User: What chemical problem does this site on a DUF402 domain-containing protein from Bacilli pose for a 71-residue minibinder?

Target: MVTMKYGSRSDWKRILERRYIESFVEEKSFKGHLTLLQMLKVTEPLHVTYGNTSLCIVDDGYYWMQYFPEKGHYSVTTMLDSEGHIIQWYIDICLRVGYNPDKGPWLDDLILDIVVLPDGQLIELDVDEFMIAKSENLLSESEVELATHEFNRLIEEISQQRFSLLTETARHFEELKKKLTSS

Starting binder: MSAMERRFYALLRRGFRAQRRGELDDIYDAFEAQFGHSPRGRRLLRRARRELRLNQFRQRRLAQRSGRRRQ

The predicted pose of the binder on its target:
Amino acid sequence: MVTMKYGSRSDWKRILERRYIESFVEEKSFKGHLTLLQMLKVTEPLHVTYGNTSLCIVDDGYYWMQYFPEKGHYSVTTMLDSEGHIIQWYIDICLRVGYNPDKGPWLDDLILDIVVLPDGQLIELDVDEFMIAKSENLLSESEVELATHEFNRLIEEISQQRFSLLTETARHFEELKKKLTSS
Amino acid sequence: MSAMERRFYALLRRGFRAQRRGELDDIYDAFEAQFGHSPRGRRLLRRARRELRLNQFRQRRLAQRSGRRRQ
């Protein structure tokens, strides 16, 4: 039984061969754990569809780079193709992040998610699921308030182009990719 | 209930079993293969994703509550 979502995706059977590294980053725009997962071989590609747009987010050679901020209630996964082109930024709203010595950084998911596409399109995910979980008392009043506040705050910052972490992702990726390949 | 709906519910039940065993990857592939090619099929696929997402969250919160009850 899985209680947390780990950046390593160690339990993910789709990934047949992988490289994985962790780093700790302390910069003005971000302080926390940063992971890079390279999916060298997978059993099958994985697609997601937003309206009429279908995106491949997993295939041979693809990367998922994930931010685990020490402050705030979110985690960002930058999904990149085998050539390093950004496919999307996937933002989990979470209660908290943490660290396991054996499995690496993790997040305690609160259902709500935000997707940002490279063209700037912003997509809100799982709002209905969040409301159902609330109605089933699976979330406390404080958790609902916290998740809703963070969700709305991030949407506003992204819409106003004030969420600077997204502008740093290409640089962070190149730095981590060098570490991944210099072993 | 239509043949498509019967296949959907059978696969959804298989998905719930796979979640309990941590073996969910193959289920998403099966849903896409069987339902991803028509508007009705895509509506069922979105419903399946919702049901599996909620069930995963329920199981996680149940596990957290059980951990709190232990001494």

Expert: The site mixes charge with grease. The target's acidic Asp109, Asp113, Asp126, Glu129 and Glu136 lie alongside hydrophobic Ile111, Leu138 and Leu139, while a loop presents basic Lys13 and Arg14. Any polar group buried here needs a partner to replace the water it loses. All structures and outcomes discussed, whether gains, losses or ties, are computed rather than measured.

User: I need a binder at least as good as the starting design. Does R53W clear that bar?

Expert: No, it is predicted to fall far short. In binder helix 3, Arg53 forms salt bridges with the target's Asp109, Asp113 and Asp126, and both packs against Ile111 and hydrogen-bonds to its backbone. The mutant has no reliable pose to inspect, but a bulky, uncharged ring probably suits this acidic cluster poorly. The starting design remains the current lead.

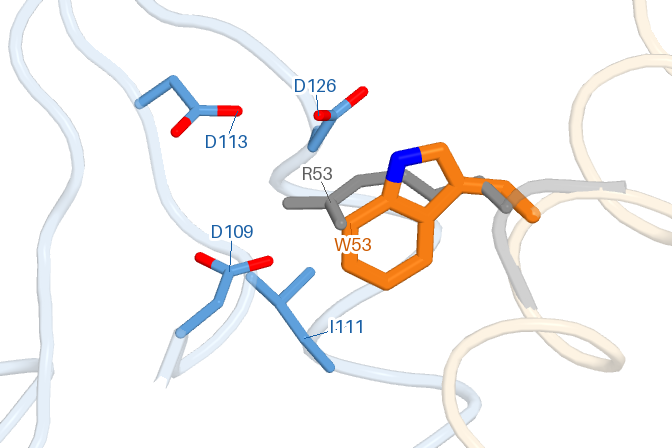
R53W beside target Asp109, Ile111, Asp113 and Asp126, with the old side chain gray, the new one orange and target residues blue. Each close-up shows one of several predicted models, with close polar atoms joined by dashes; only those that persist from model to model count as bonds in the text.

User: What is the expected binding outcome of R20N?

Expert: Probably improved binding. The binder's loop residue Arg20 has no stable contact, and Asn20 only grazes target Asp11. Nearby, binder Asp26 gains packing and a salt bridge with target Lys13, replacing the bridge from Glu23. Binder Asp29 loses an unfavourable approach to target Glu44, though Arg21 acquires one to target Lys5. The benefit may therefore be indirect. This mutant becomes the current lead.

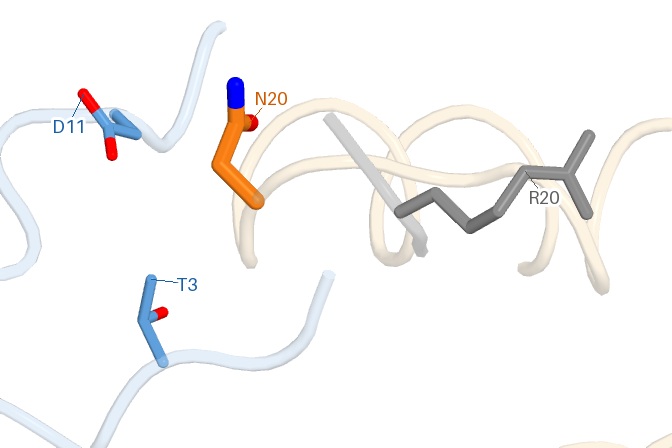
R20N near target Thr3 and Asp11, with the old binder laid onto the new pose.

User: Do Q19F and R58Y together weaken or strengthen binding?

Expert: They weaken it, in the prediction. Binder loop residue 19 only brushes the target's N-terminus, as either Gln or Phe. In helix 3, Tyr58 keeps Arg58's packing on target Leu138 but cannot reproduce its salt bridge to Glu136. Other contacts also go, including binder Asp26's bridge to Lys13. The missing charge is a plausible cause, but neither change is isolated, and both are dropped.

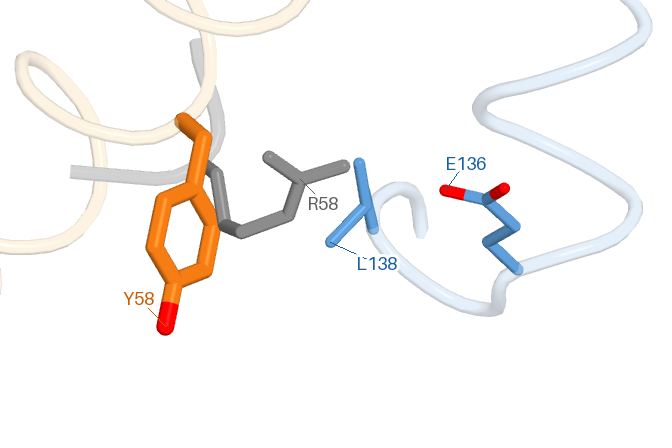
R58Y beside target Glu136 and Leu138.

User: Quick question: does F57Y plus R70P make it bind better?

Expert: Yes, predicted binding goes up. Phe57, in binder helix 3, rests on the target's Leu110, Ile111, Ala133, Leu138 and Leu139. Tyr57 keeps Ile111, Leu138 and Leu139, adds Thr3, and hydrogen-bonds to Asp109's side chain and backbone. The pose shifts: binder Arg60 trades Asp108 and Asp109 for Glu143, Leu24 reaches target Val2, and Asp29 hydrogen-bonds to target Trp12.

Tyrosine seems suited to this boundary between greasy and polar surface. Loop residue 70 has no lasting contact as Arg or Pro, but the credit cannot be divided. Both changes join the current lead.

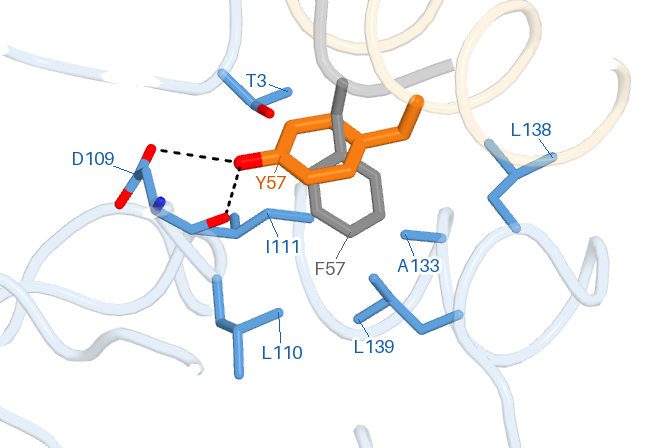
F57Y among target Thr3, Asp109, Leu110, Ile111, Ala133, Leu138 and Leu139.

User: Does R40S weaken or strengthen the association?

Expert: Neither, by the computed estimate. Binder position 40 in helix 3 makes no persistent target contact with either side chain, so its charge seems dispensable. The current lead keeps Arg40.

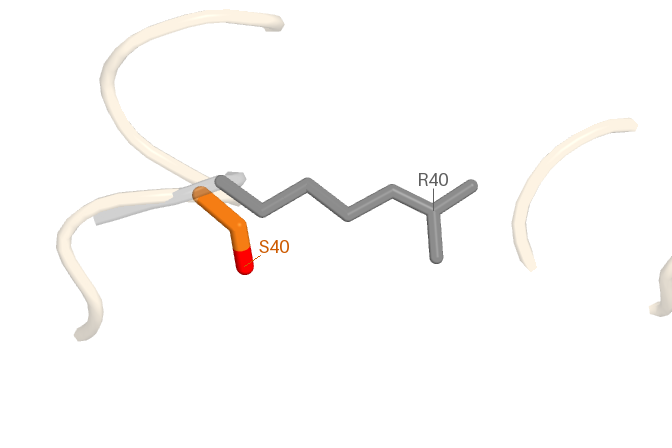
R40S with the old binder laid onto the new pose and no target residue near enough to draw.

User: State whether D29T is favourable or unfavourable for binding.

Expert: It is predicted to be unfavourable. Asp29, in binder helix 2, hydrogen-bonds to target Trp12 and pairs with Arg14. Neutral Thr29 merely skims Arg14 and Glu44. Binder Leu24 also leaves Val2, although Arg60 regains Asp108. The carboxylate probably matters because it serves both the indole and the positive charge. Asp29 stays.

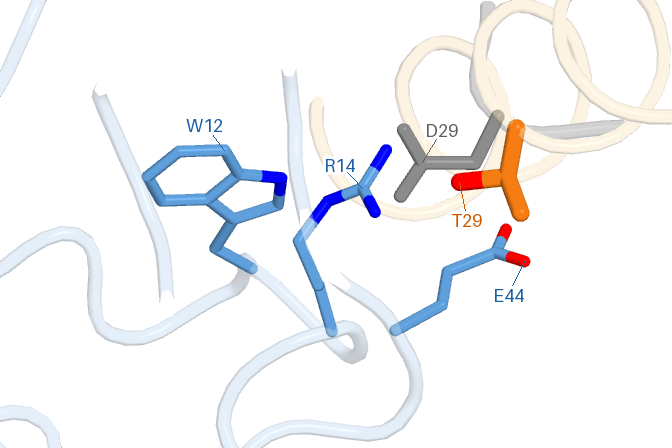
D29T near target Trp12, Arg14 and Glu44.

User: Is D26N at least as good as the current lead?

Expert: Yes, and it is predicted to surpass it. Asp26, in binder helix 2, packs on target Lys13 and hydrogen-bonds to its backbone. Asn26 keeps this, adds a bond to Asp11's backbone and packs on Trp12. An amide can donate hydrogen bonds as well as accept them, which may explain the better fit. Binder Asn20 also engages Asp11, and Leu54 reaches target Leu138, while Arg50 loses packing on Glu129. The change is carried forward.

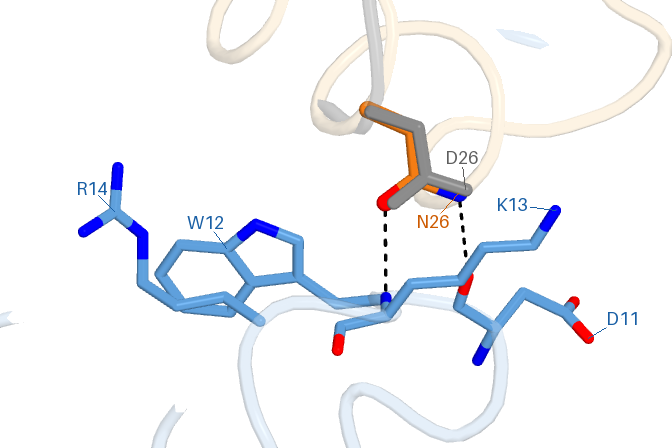
D26N against target Asp11, Trp12, Lys13 and Arg14.

User: What should I expect from E32Y?

Expert: Probably unchanged binding. Glu32, in binder helix 2, has no regular partner, whereas Tyr32 packs on target Glu44. Binder Asp29 and Arg50 gain packing too, but Asn20 loses Asp11 and Asn26 loses Trp12. These shifts may cancel, and the current lead stands.

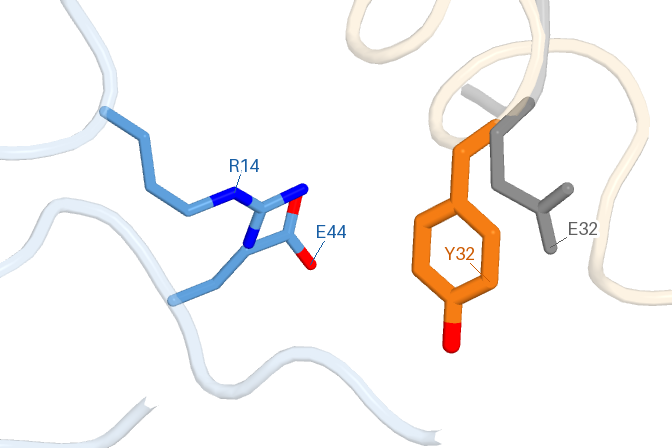
E32Y near target Arg14 and Glu44.

User: Does R69D weaken or strengthen binding?

Expert: Neither; predicted binding is steady. Position 69, in the binder's tail, holds no target contact before or after the charge reversal. Binder Arg50 gains packing on Glu129 while Arg61 loses it on Leu138. The change is not kept.

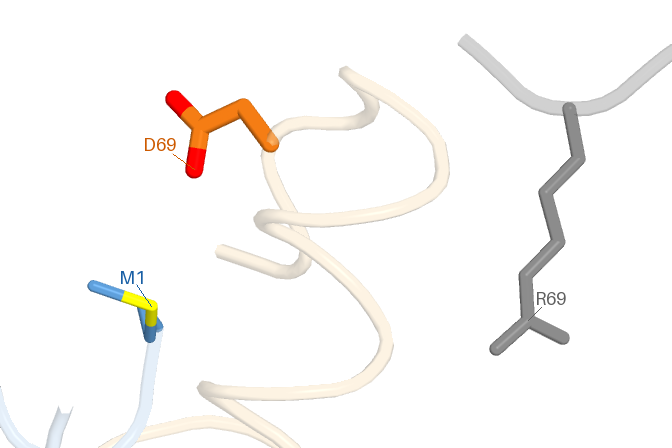
R69D near target Met1, with the old binder laid onto the new pose.

User: Does Q19K make it bind better?

Expert: No, modelled binding stays about the same. Gln and Lys at this binder loop position both only graze target Met1 and Val2, so the new charge finds no partner. Binder Arg50 again picks up packing on Glu129, without evident benefit. Gln19 stays.

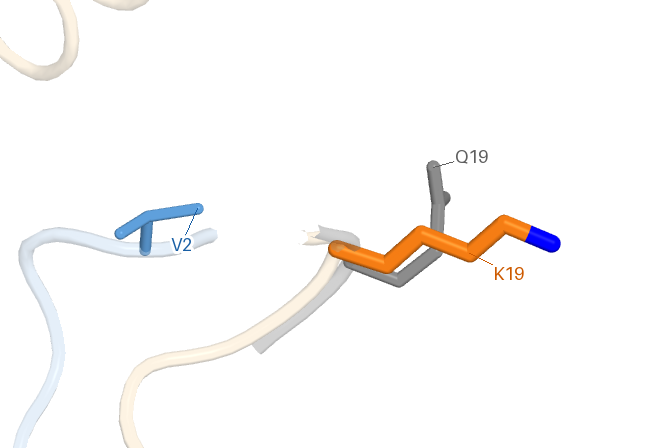
Q19K near target Val2.

User: Does R65Y weaken or strengthen the association?

Expert: It is expected to do neither. Arg65, late in binder helix 3, has only a glancing contact with target Asn137, and Tyr65 has no consistent one. Little is there to lose, and the current lead is unchanged.

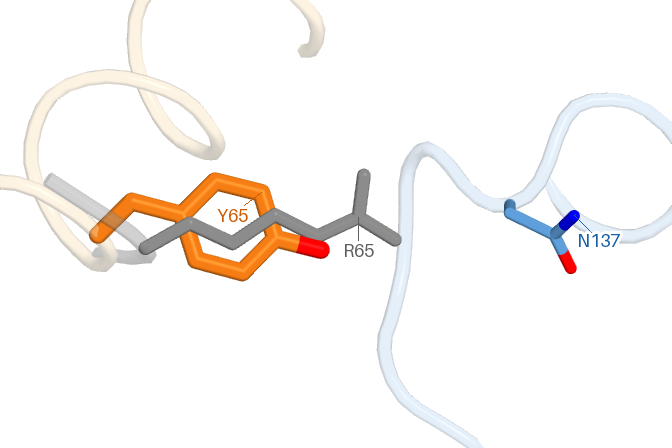
R65Y near target Asn137.

User: Is N20R favourable or unfavourable?

Expert: Strongly unfavourable, in the prediction. The binder's loop residue Asn20 now packs on and hydrogen-bonds to target Asp11, and restoring arginine leaves no dependable pose. The lost bond alone does not explain this, since the E32Y mutant loses it harmlessly. Arg20 does permit a pose in the starting design, so the shifted interface may tolerate it less well. Asn20 stays.

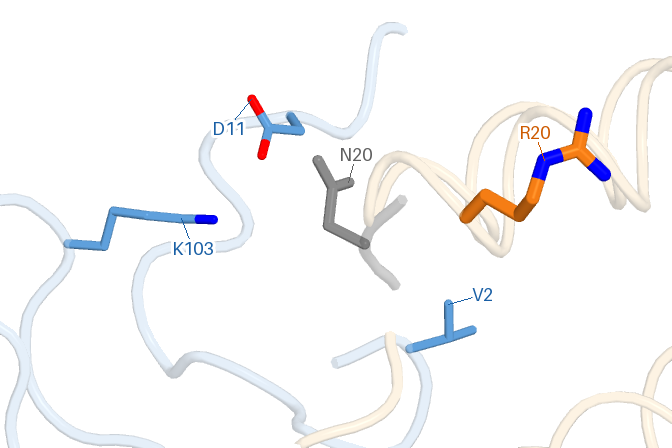
N20R near target Val2, Asp11 and Lys103, with the mutant laid onto the earlier design's pose.

User: Does Q56L at least equal the current lead?

Expert: Yes, it is predicted to match it. Gln56, in binder helix 3, packs on target Val2 and Thr3, while Leu56 keeps only Val2. Binder Arg60 gains a hydrogen bond to Thr3, but Asn20 and Leu24 lose packing. Extra hydrophobicity seems to buy nothing here, so Gln56 is retained.

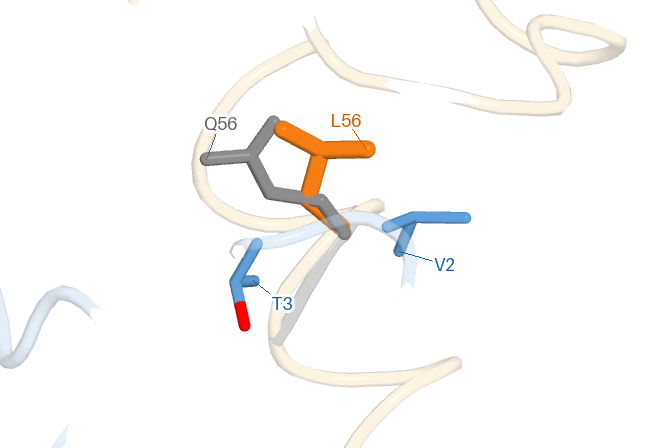
Q56L beside target Val2 and Thr3.

User: What is the expected outcome of R53K?

Expert: Probably improved binding. In binder helix 3, Lys53 keeps the salt bridge to target Asp126 and packs on Asp126 and Glu129, giving up Arg53's contacts with Asp109, Ile111 and Asp113. Binder Arg50 also regains packing on Glu129. The contacts do not readily explain the gain. Given the tryptophan result, a slender positive side chain may matter more than the extent of its network. This becomes the current lead.

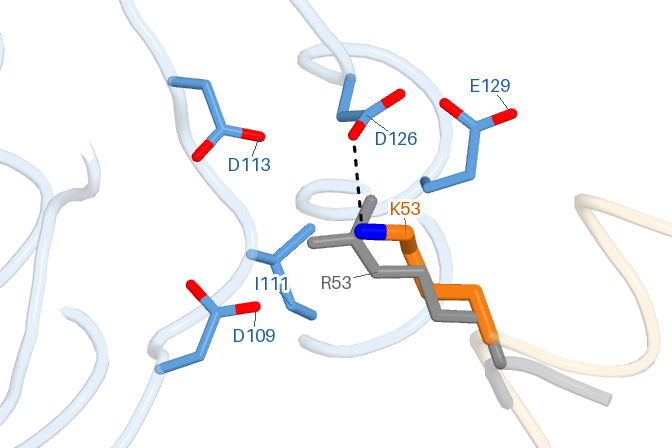
R53K among target Asp109, Ile111, Asp113, Asp126 and Glu129.

User: With Lys53 in place, does E32Y weaken or strengthen binding?

Expert: Neither; the prediction again holds level. Where binder Glu32 has no stable contact, Tyr32 packs on target Glu44 and Leu46 and hydrogen-bonds to His47's backbone. Binder Asp29 and Arg60 gain contacts too, but Asn20 loses its bond to Asp11, Asn26 its packing on Trp12, and Lys53 its packing on Glu129. Reaching this edge seems to loosen the grip elsewhere, and Glu32 stays.

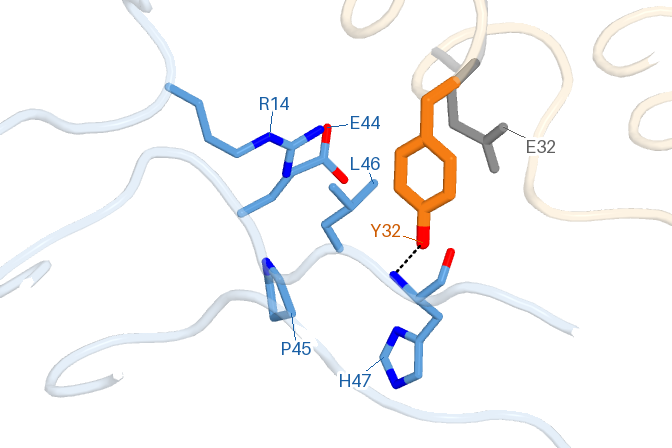
E32Y near target Arg14, Glu44, Pro45, Leu46 and His47.

User: Which design is best overall?

Expert: The one carrying R20N, D26N, R53K, F57Y and R70P. It is predicted to bind far better than the start, with a confidently modelled interface.

Final binder: MSAMERRFYALLRRGFRAQNRGELDNIYDAFEAQFGHSPRGRRLLRRARRELKLNQYRQRRLAQRSGRRPQ

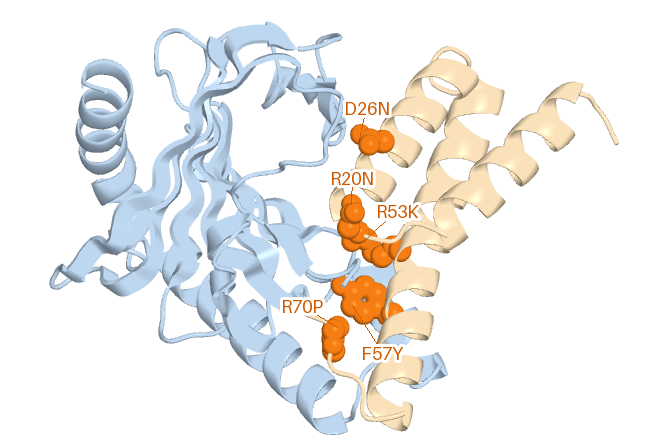
The final complex, with the target pale blue, the binder pale orange and side chains that differ from the start as orange spheres.

User: What does this target want from a binder?

Expert: The predictions favour a helix 3 that combines positive charge with hydrophobic packing. Binder Arg50, Lys53, Arg58 and Arg60 meet the target's acids, with lysine preferred over arginine at 53. Leu54 and Tyr57 cover the patch around target Leu138, and the tyrosine also bonds to Asp109, though it is only tested alongside Pro70.

Against the target loop from Asp11 to Arg14, they favour neutral amides at binder positions 20 and 26 and a carboxylate at 29. They disfavour Trp53, Arg20, Thr29 and the pairing of Phe19 with Tyr58. The single changes tried at 19, 32, 40, 56, 65 and 69 offer no predicted advantage, even when they add contacts.